Designing a minibinder against a bacterial DUF6378 domain

A tryptophan lay among leucine, methionine and tyrosine side chains on the helical face of the target, a bacterial DUF6378 domain-containing protein. Arginines and lysines flanked this hydrophobic patch, and a neighbouring loop carried acidic residues. The binder set against it was a helical miniprotein of 94 residues. All the structures and outcomes described here were computed, and none was measured.

Target sequence: MNKLRSEILSAADKLINEDKAKEHGKASITMRRVARLWEAYLDLPEGTITPADACAMMSLLKKARFRMKKSRDNIIDDCGYTALQGELEERS

Starting binder: DKKKDVKKILAFMDGFEAGIKEQDEIFDELEKKKKGKKLSKKAKKLLKKLGLEDVIEEAEDEEEIEMKIAKVVAKKLGKALLKKILKEDDDDDD

Modelled complex:
């Protein structure tokens, strides 16, 4: 019997290594583009939000969405963004 | 009204994630063009609708392209969100 927490973490690992990297190249490039969108929407200077910051902001967005609609997908996405945040912070 | 506030928050979250997808689609088409492939008619219509035709042909700096695309997508997101907010005010059935 696998633990439910392990299933969630495994799904997040699969998601960030297979689906998103395939469509957008490197994770850092993908999250840089998300950061530019946050900057443009919030009217902030370019470079204010790092790719790791964008991961944190998407993580918070998924937490808020989960509060409004209980879905495991939001939890899995949140775990994925947090893991990417950690990776991008350590490599930058 | 809390019901209206929740709808506005949901509209923003849905719109922002849709904006990420739209931005990704534009970058996918740009990658095809850089590899020597022709842009589809659908892609040309999208770029024209967004006012990005000249940016794509003239810009050489990837960061410049990224910022210009982000600004166009963010502006579209803001207009769509504003329209939803104004429509919700008109549909006051409470």
């Amino acid at each position: 019997m696998n633990k439910l927490r392990s299933e969630i973490l495994s799904a997040a690992d699969k998601l960030i290594n297979e689906d998103k990297a395939k469509e957008h190249g490197k994770a850092s490039i993908t999250m840089r583009r998300v950061a530019r969108l946050w900057e443009a929407y919030l009217d902030l200077p370019e470079g204010t939000i790092t790719p790791a910051d964008a991961c944190a902001m998407m993580s918070l967005l998924k937490k808020a969405r989960f509060r409004m609609k209980k879905s495991r997908d939001n939890i899995i996405d949140d775990c994925g963004y947090t893991a990417l945040q950690g990776e991008l912070e350590e490599r930058s | 009204d809390k019901k209206k506030d929740v709808k506005k928050i949901l509209a923003f979250m849905d719109g922002f994630e849709a904006g990420i997808k739209e931005q990704d689609e534009i970058f996918d088409e740009l990658e095809k063009k850089k590899k020597g492939k022709k842009l589809s008619k659908k892609a040309k219509k999208l770029l024209k609708k967004l006012g990005l035709e000249d940016v794509i042909e003239e810009a050489e700096d990837e960061e410049e392209i990224e910022m210009k695309i982000a600004k166009v997508v963010a502006k579209k997101l803001g207009k769509a969100l504003l329209k939803k907010i104004l429509k919700e005010d008109d549909d006051d059935d409470d």

The binder met the target mainly through its first and fourth helices. From the first, F12, F16 and I20 covered the patch around the target's W38, M13 lay against L61, A64, R65 and M68, and D14 and E17 paired with nearby basic residues. The fourth ran along the target's R36, L37, A40 and Y41. Each design was made from the best one so far, called the reference, and compared with it.

The first design combined E66K and M67F, and its predicted interaction with the target suffered badly. In the binder's fourth helix, E66 had formed salt bridges with the target's R32 and R33, while M67 had rested on R36, A40 and E46. The variant could not be placed on the target with confidence. A lysine facing arginines suggested repulsion, though the rigid phenylalanine may also have fitted poorly where a flexible methionine had been.

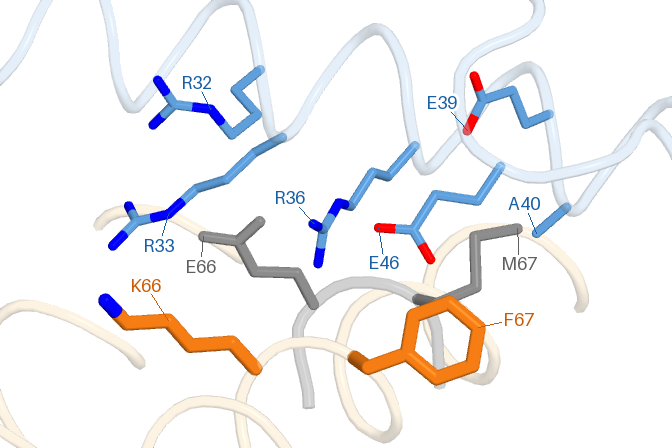
E66K and M67F near the target's R32, R33, R36, A40 and E46, with old side chains in gray, new ones in orange and target residues in blue. Each close-up shows one of several predicted models, with close polar atoms joined by dashes; some don't hold up in repeat predictions, and the text doesn't count them.

The F16L and E66H variant was predicted to bind the target far worse. The binder's F16 had spanned the target's L37, W38 and M58, and leucine offered less surface to cover them. Histidine, being mostly neutral, was unlikely to replace the salt bridges of E66. Again no reliable complex emerged, and either mutation could have been responsible.

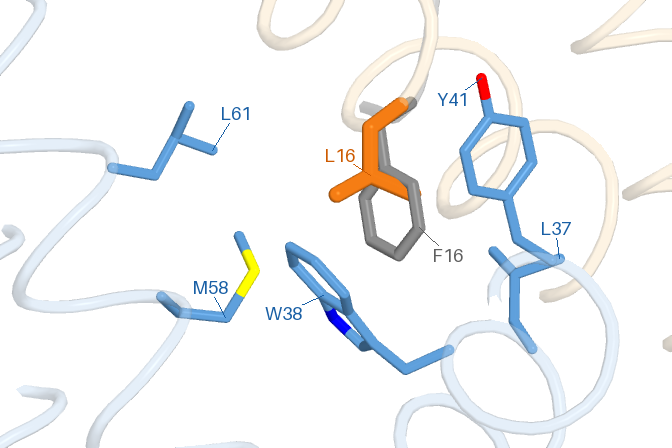
F16L beside the target's L37, W38, Y41, M58 and L61.

Under F16L together with V73A, modelled binding was also much worse. Here the contacts could be read: L16 kept the target's W38 but no longer packed against L37 or M58. On the binder's fourth helix, V73 had also leaned on L37, which alanine only grazed. Trimming both side chains probably left that part of the hydrophobic patch poorly covered.

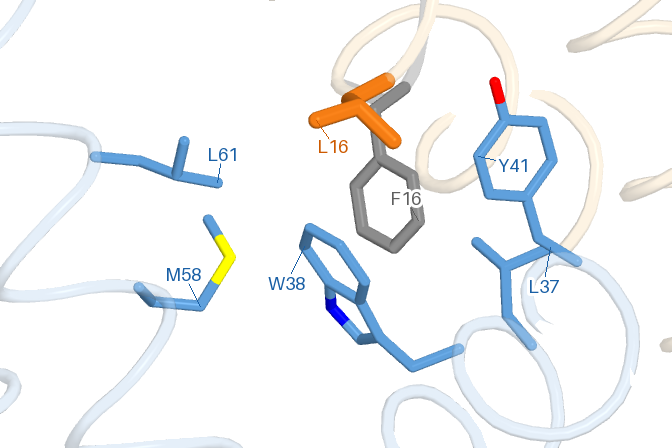
F16L, from the design that also carried V73A, with the target's L37, W38 and M58.

The D14M and D24N variant was expected to engage the target less strongly than the reference did. Both mutations removed a negative charge from the binder's first helix. M14 found the target's M68 but gave up the aspartate's salt bridge to R65, and position 24 made no lasting contact before or after. The binder's F16 also lost M58, and its M67 lost R36. The new hydrophobic contact apparently did not repay these losses.

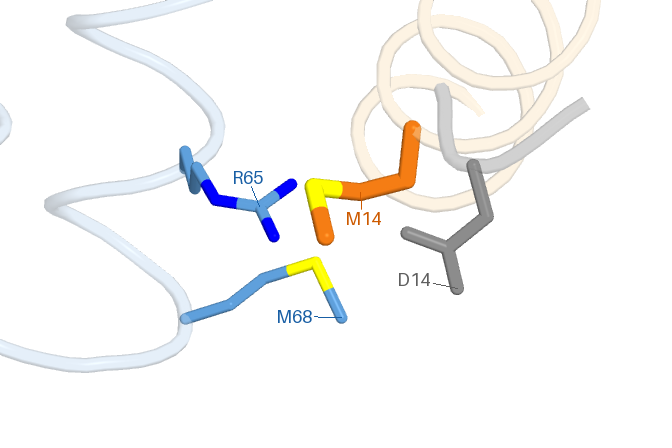
D14M next to the target's R65 and M68.

V6E with A80Q gave a better binder in the prediction. The contacts did little to explain it. Neither original residue had held the target steadily; afterwards E6, early in the first helix, only brushed the target's M68, and Q80, in the fourth, still had no partner. More polar side chains may simply have suited these peripheral positions. This design became the reference, and both mutations were carried forward.

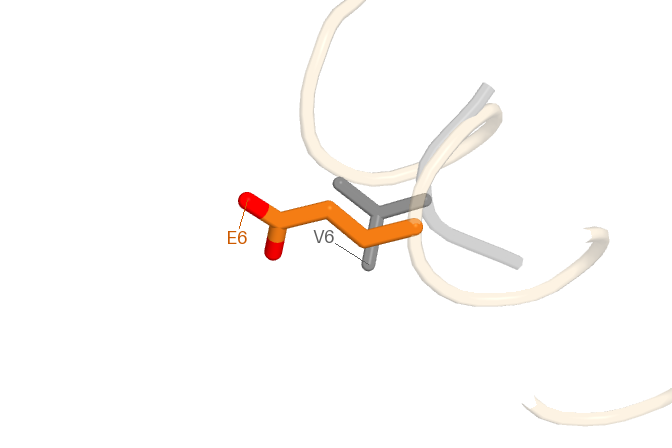
V6E on the binder, with no target residue close enough to be drawn.

With E62F and A70N, the computed interaction suffered severely. E62, in a binder loop, had paired with the target's R32 and R33 at the start but scarcely reached R33 in the current reference. A70, in the fourth helix, sat against R36. The variant had no dependable placement. Asparagine might have crowded a spot sized for a methyl group, or losing an acid near the arginines might have mattered.

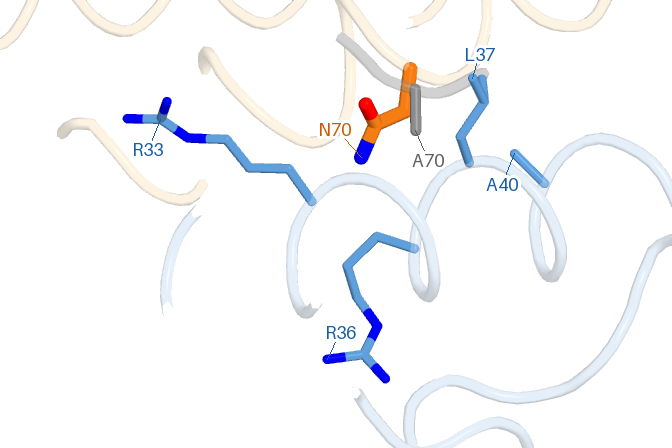
A70N among the target's R33, R36, L37 and A40.

The F27A variant was predicted to bind worse. The ring of F27, on the binder's first helix, had lain against the target's R33, and alanine hardly reached it. The binder's acids changed partners: D24 gained a salt bridge to R33, while E66 lost its own and packed against R32 and R36. Arginine has a hydrocarbon stem and a flat head that can both pack on nonpolar groups, and the result suggested that this cover was worth having.

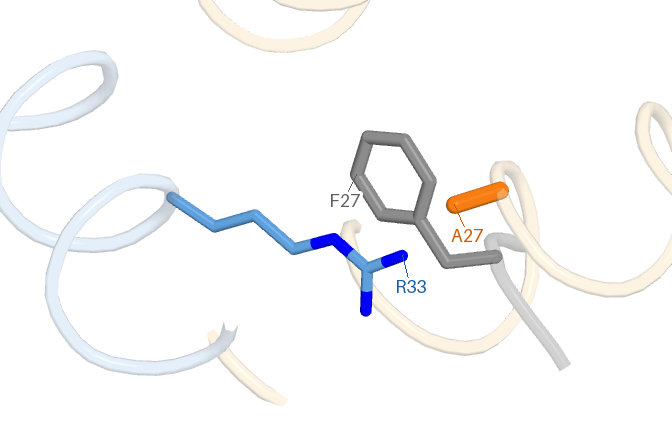
F27A beside the target's R33.

Under F16T and M67N, predicted binding was far worse. The binder's T16 retained the target's W38 but lost L37 and M58. N67 made a hydrogen bond to E46 in place of the methionine's broader packing on R36, A40 and E46. Elsewhere the binder's F12 picked up L61 and its L81 picked up Y41, while M13 lost a backbone hydrogen bond to R65. Small polar residues seemed poor substitutes, although the two effects could not be separated.

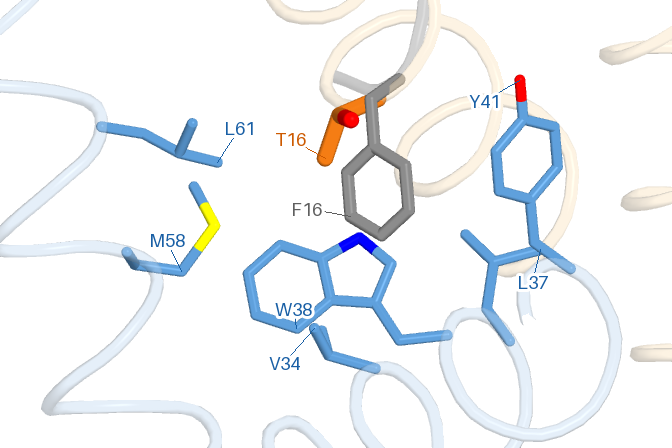
F16T with the target's V34, L37, W38, Y41 and M58.

The I20Y and E31I variant engaged the target much less strongly than the reference in the model. Both positions lay on the binder's first helix, where I20 had fitted against the target's V34 and M58 and E31 had made no steady contact. With no trustworthy complex to inspect, I could only suspect that tyrosine was too bulky or polar for the isoleucine's place.

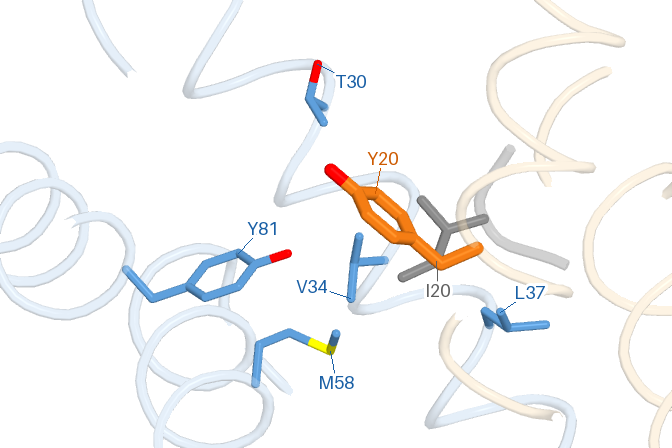
I20Y near the target's T30, V34, L37 and M58.

E66D with L77F made a much worse binder by prediction. The binder's D66 kept the salt bridges to the target's R32 and R33 and still packed on R33. Further along the fourth helix, L77 had rested against Y41, whereas the larger F77 made only glancing contact. The binder's E17 gained some packing on L61. The loss at Y41 was the more visible fault, but the shorter aspartate could also have strained the fit.

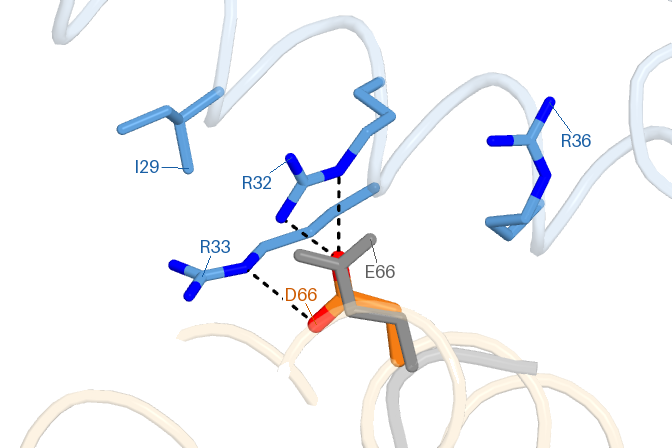
E66D facing the target's I29, R32, R33 and R36.

With E66R alone, the predicted interaction suffered heavily. The mutation put a positive charge where the binder's glutamate had paired with the target's R32 and R33, and no convincing complex was found. Repulsion was the natural inference, consistent with the earlier design carrying lysine there. Charge was not necessarily the whole story, since the aspartate design had also fared badly, albeit with a second mutation.

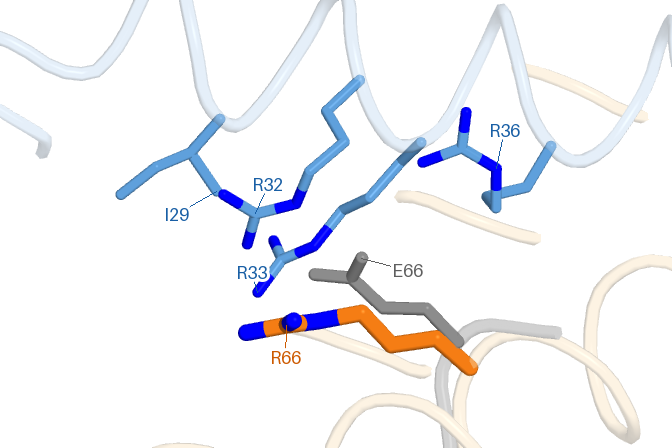
E66R laid onto the earlier design's pose, near the target's R32, R33 and R36.

The variant carrying F12N, Q23V and M67F was computed to bind far worse. The binder's F12 had packed against the target's W38 and Y41, Q23 had made a hydrogen bond to the backbone of R33, and M67 had lain across R36, A40 and E46. Asparagine offered no aromatic surface, and valine's side chain could not form that bond. The binding mode was left uncertain, and no single mutation could be blamed.

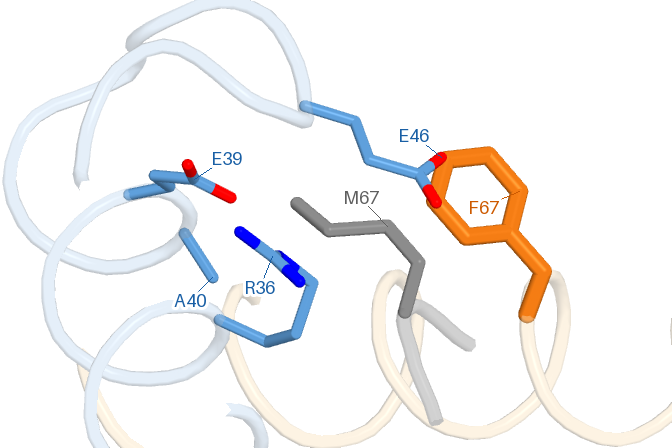
M67F laid onto the earlier design's pose, with the target's R36, E39, A40 and E46.

Under F16H, modelled binding was much worse. Histidine packed against the target's Y41 instead of L37, W38 and M58. Other binder residues loosened too: F12 lost W38, I20 lost M58 and M67 lost R36, though Q23 gained packing on R33. This single mutation indicated that a ring alone was not enough. Taken with the leucine and threonine designs, it suggested that the patch needed a side chain both large and nonpolar.

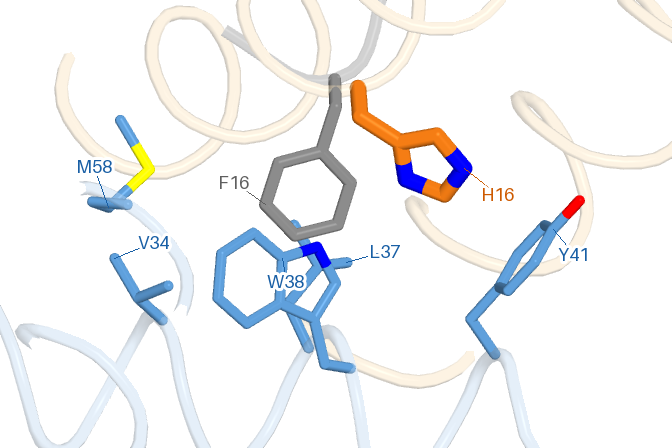
F16H among the target's L37, W38, Y41 and M58.

The G78K variant was predicted to engage the target more strongly than the reference did. Glycine, in the binder's fourth helix, had made no steady contact. Lysine packed along the target's Y41, made a hydrogen bond to its backbone and formed a salt bridge with D43 in the adjoining loop. The binder's F16 also gained Y41, and E17 gained L61. A long stem with a positive tip seemed well matched to a tyrosine beside an acid, and replacing glycine may have steadied the helix. This became the reference.

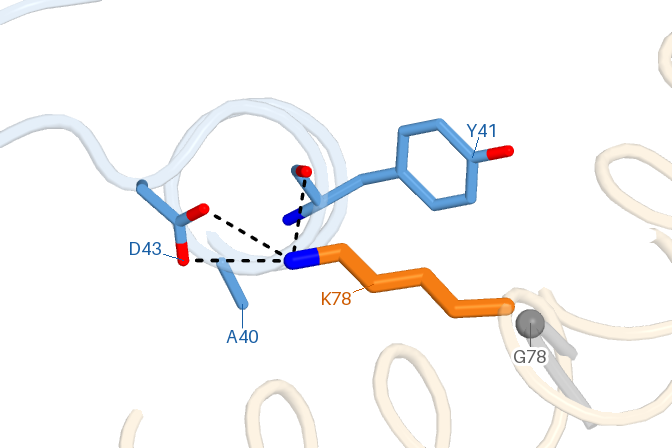
G78K beside the target's A40, Y41 and D43.

F27L, E29S and V55L together gave a better predicted binder. L27 still packed on the target's R33, which alanine had barely managed. Neither position 29 in the binder's first helix nor 55 in its third held the target before or after. Elsewhere the binder's D24 gained a salt bridge to R33, E6 settled against M68, Q23 packed on L37, and E63 no longer sat close to the like-charged E46. The recent contacts of F16 with Y41 and E17 with L61 disappeared. No one mutation could take the credit, and all three passed into the new reference.

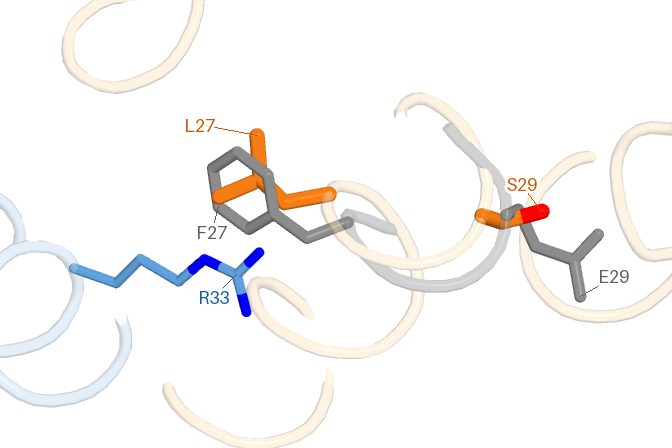
F27L and E29S, with the target's R33.

With D24S and L81A, the predicted interaction suffered. Serine lost the salt bridge between the binder's D24 and the target's R33, while position 81 only skimmed Y41 as either leucine or alanine. The binder's E66 regained its bridge to R33, Q23 shifted its packing from L37 to R33, K78 added a hydrogen bond to the backbone of A40, and M67 lost E39. The missing aspartate was a plausible cause, but it was not tested alone. The reference stood.

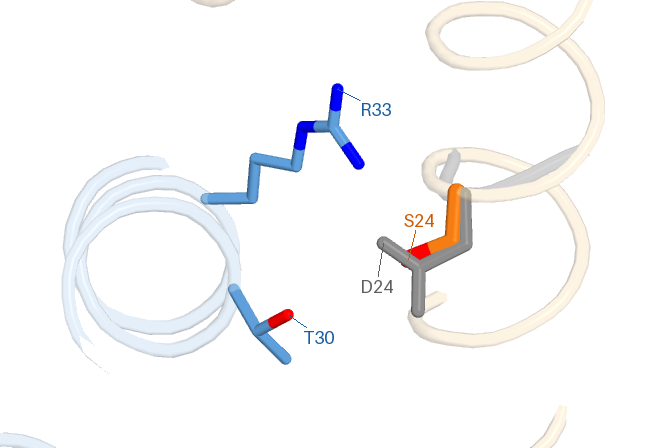
D24S near the target's T30 and R33.

The best design overall therefore carried V6E, F27L, E29S, V55L, G78K and A80Q. It was predicted to bind far better than the starting binder, with a confidently modelled interface.

Final binder: DKKKDEKKILAFMDGFEAGIKEQDEILDSLEKKKKGKKLSKKAKKLLKKLGLEDLIEEAEDEEEIEMKIAKVVAKKLKKQLLKKILKEDDDDDD

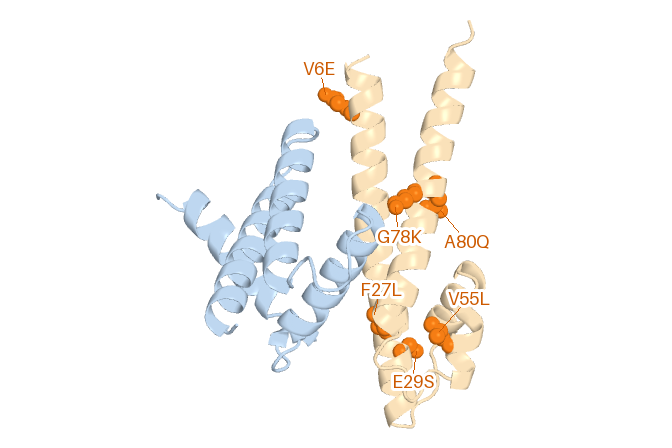
The whole final complex, with the target in pale blue, the binder in pale orange and the side chains that differ from the start as orange spheres.

For this target, the predictions favored a hydrophobic centre with matched charges around it. The clearest need was a large nonpolar side chain at binder position 16, covering the target's L37, W38 and M58. The binder's F12, M13, I20, M67, A70, V73 and L77 supplied surrounding packing, although none was mutated alone. Around the target's R32 and R33, the predictions favored glutamate at binder position 66, leucine or phenylalanine at 27 and, less certainly, aspartate at 24. The binder's D14 and E17 met the basic edge at K62 and R65, while lysine at 78 suited Y41 and D43. The changes to avoid were a positive charge at 66, a smaller or more polar residue at 16, and trimming 27 to alanine.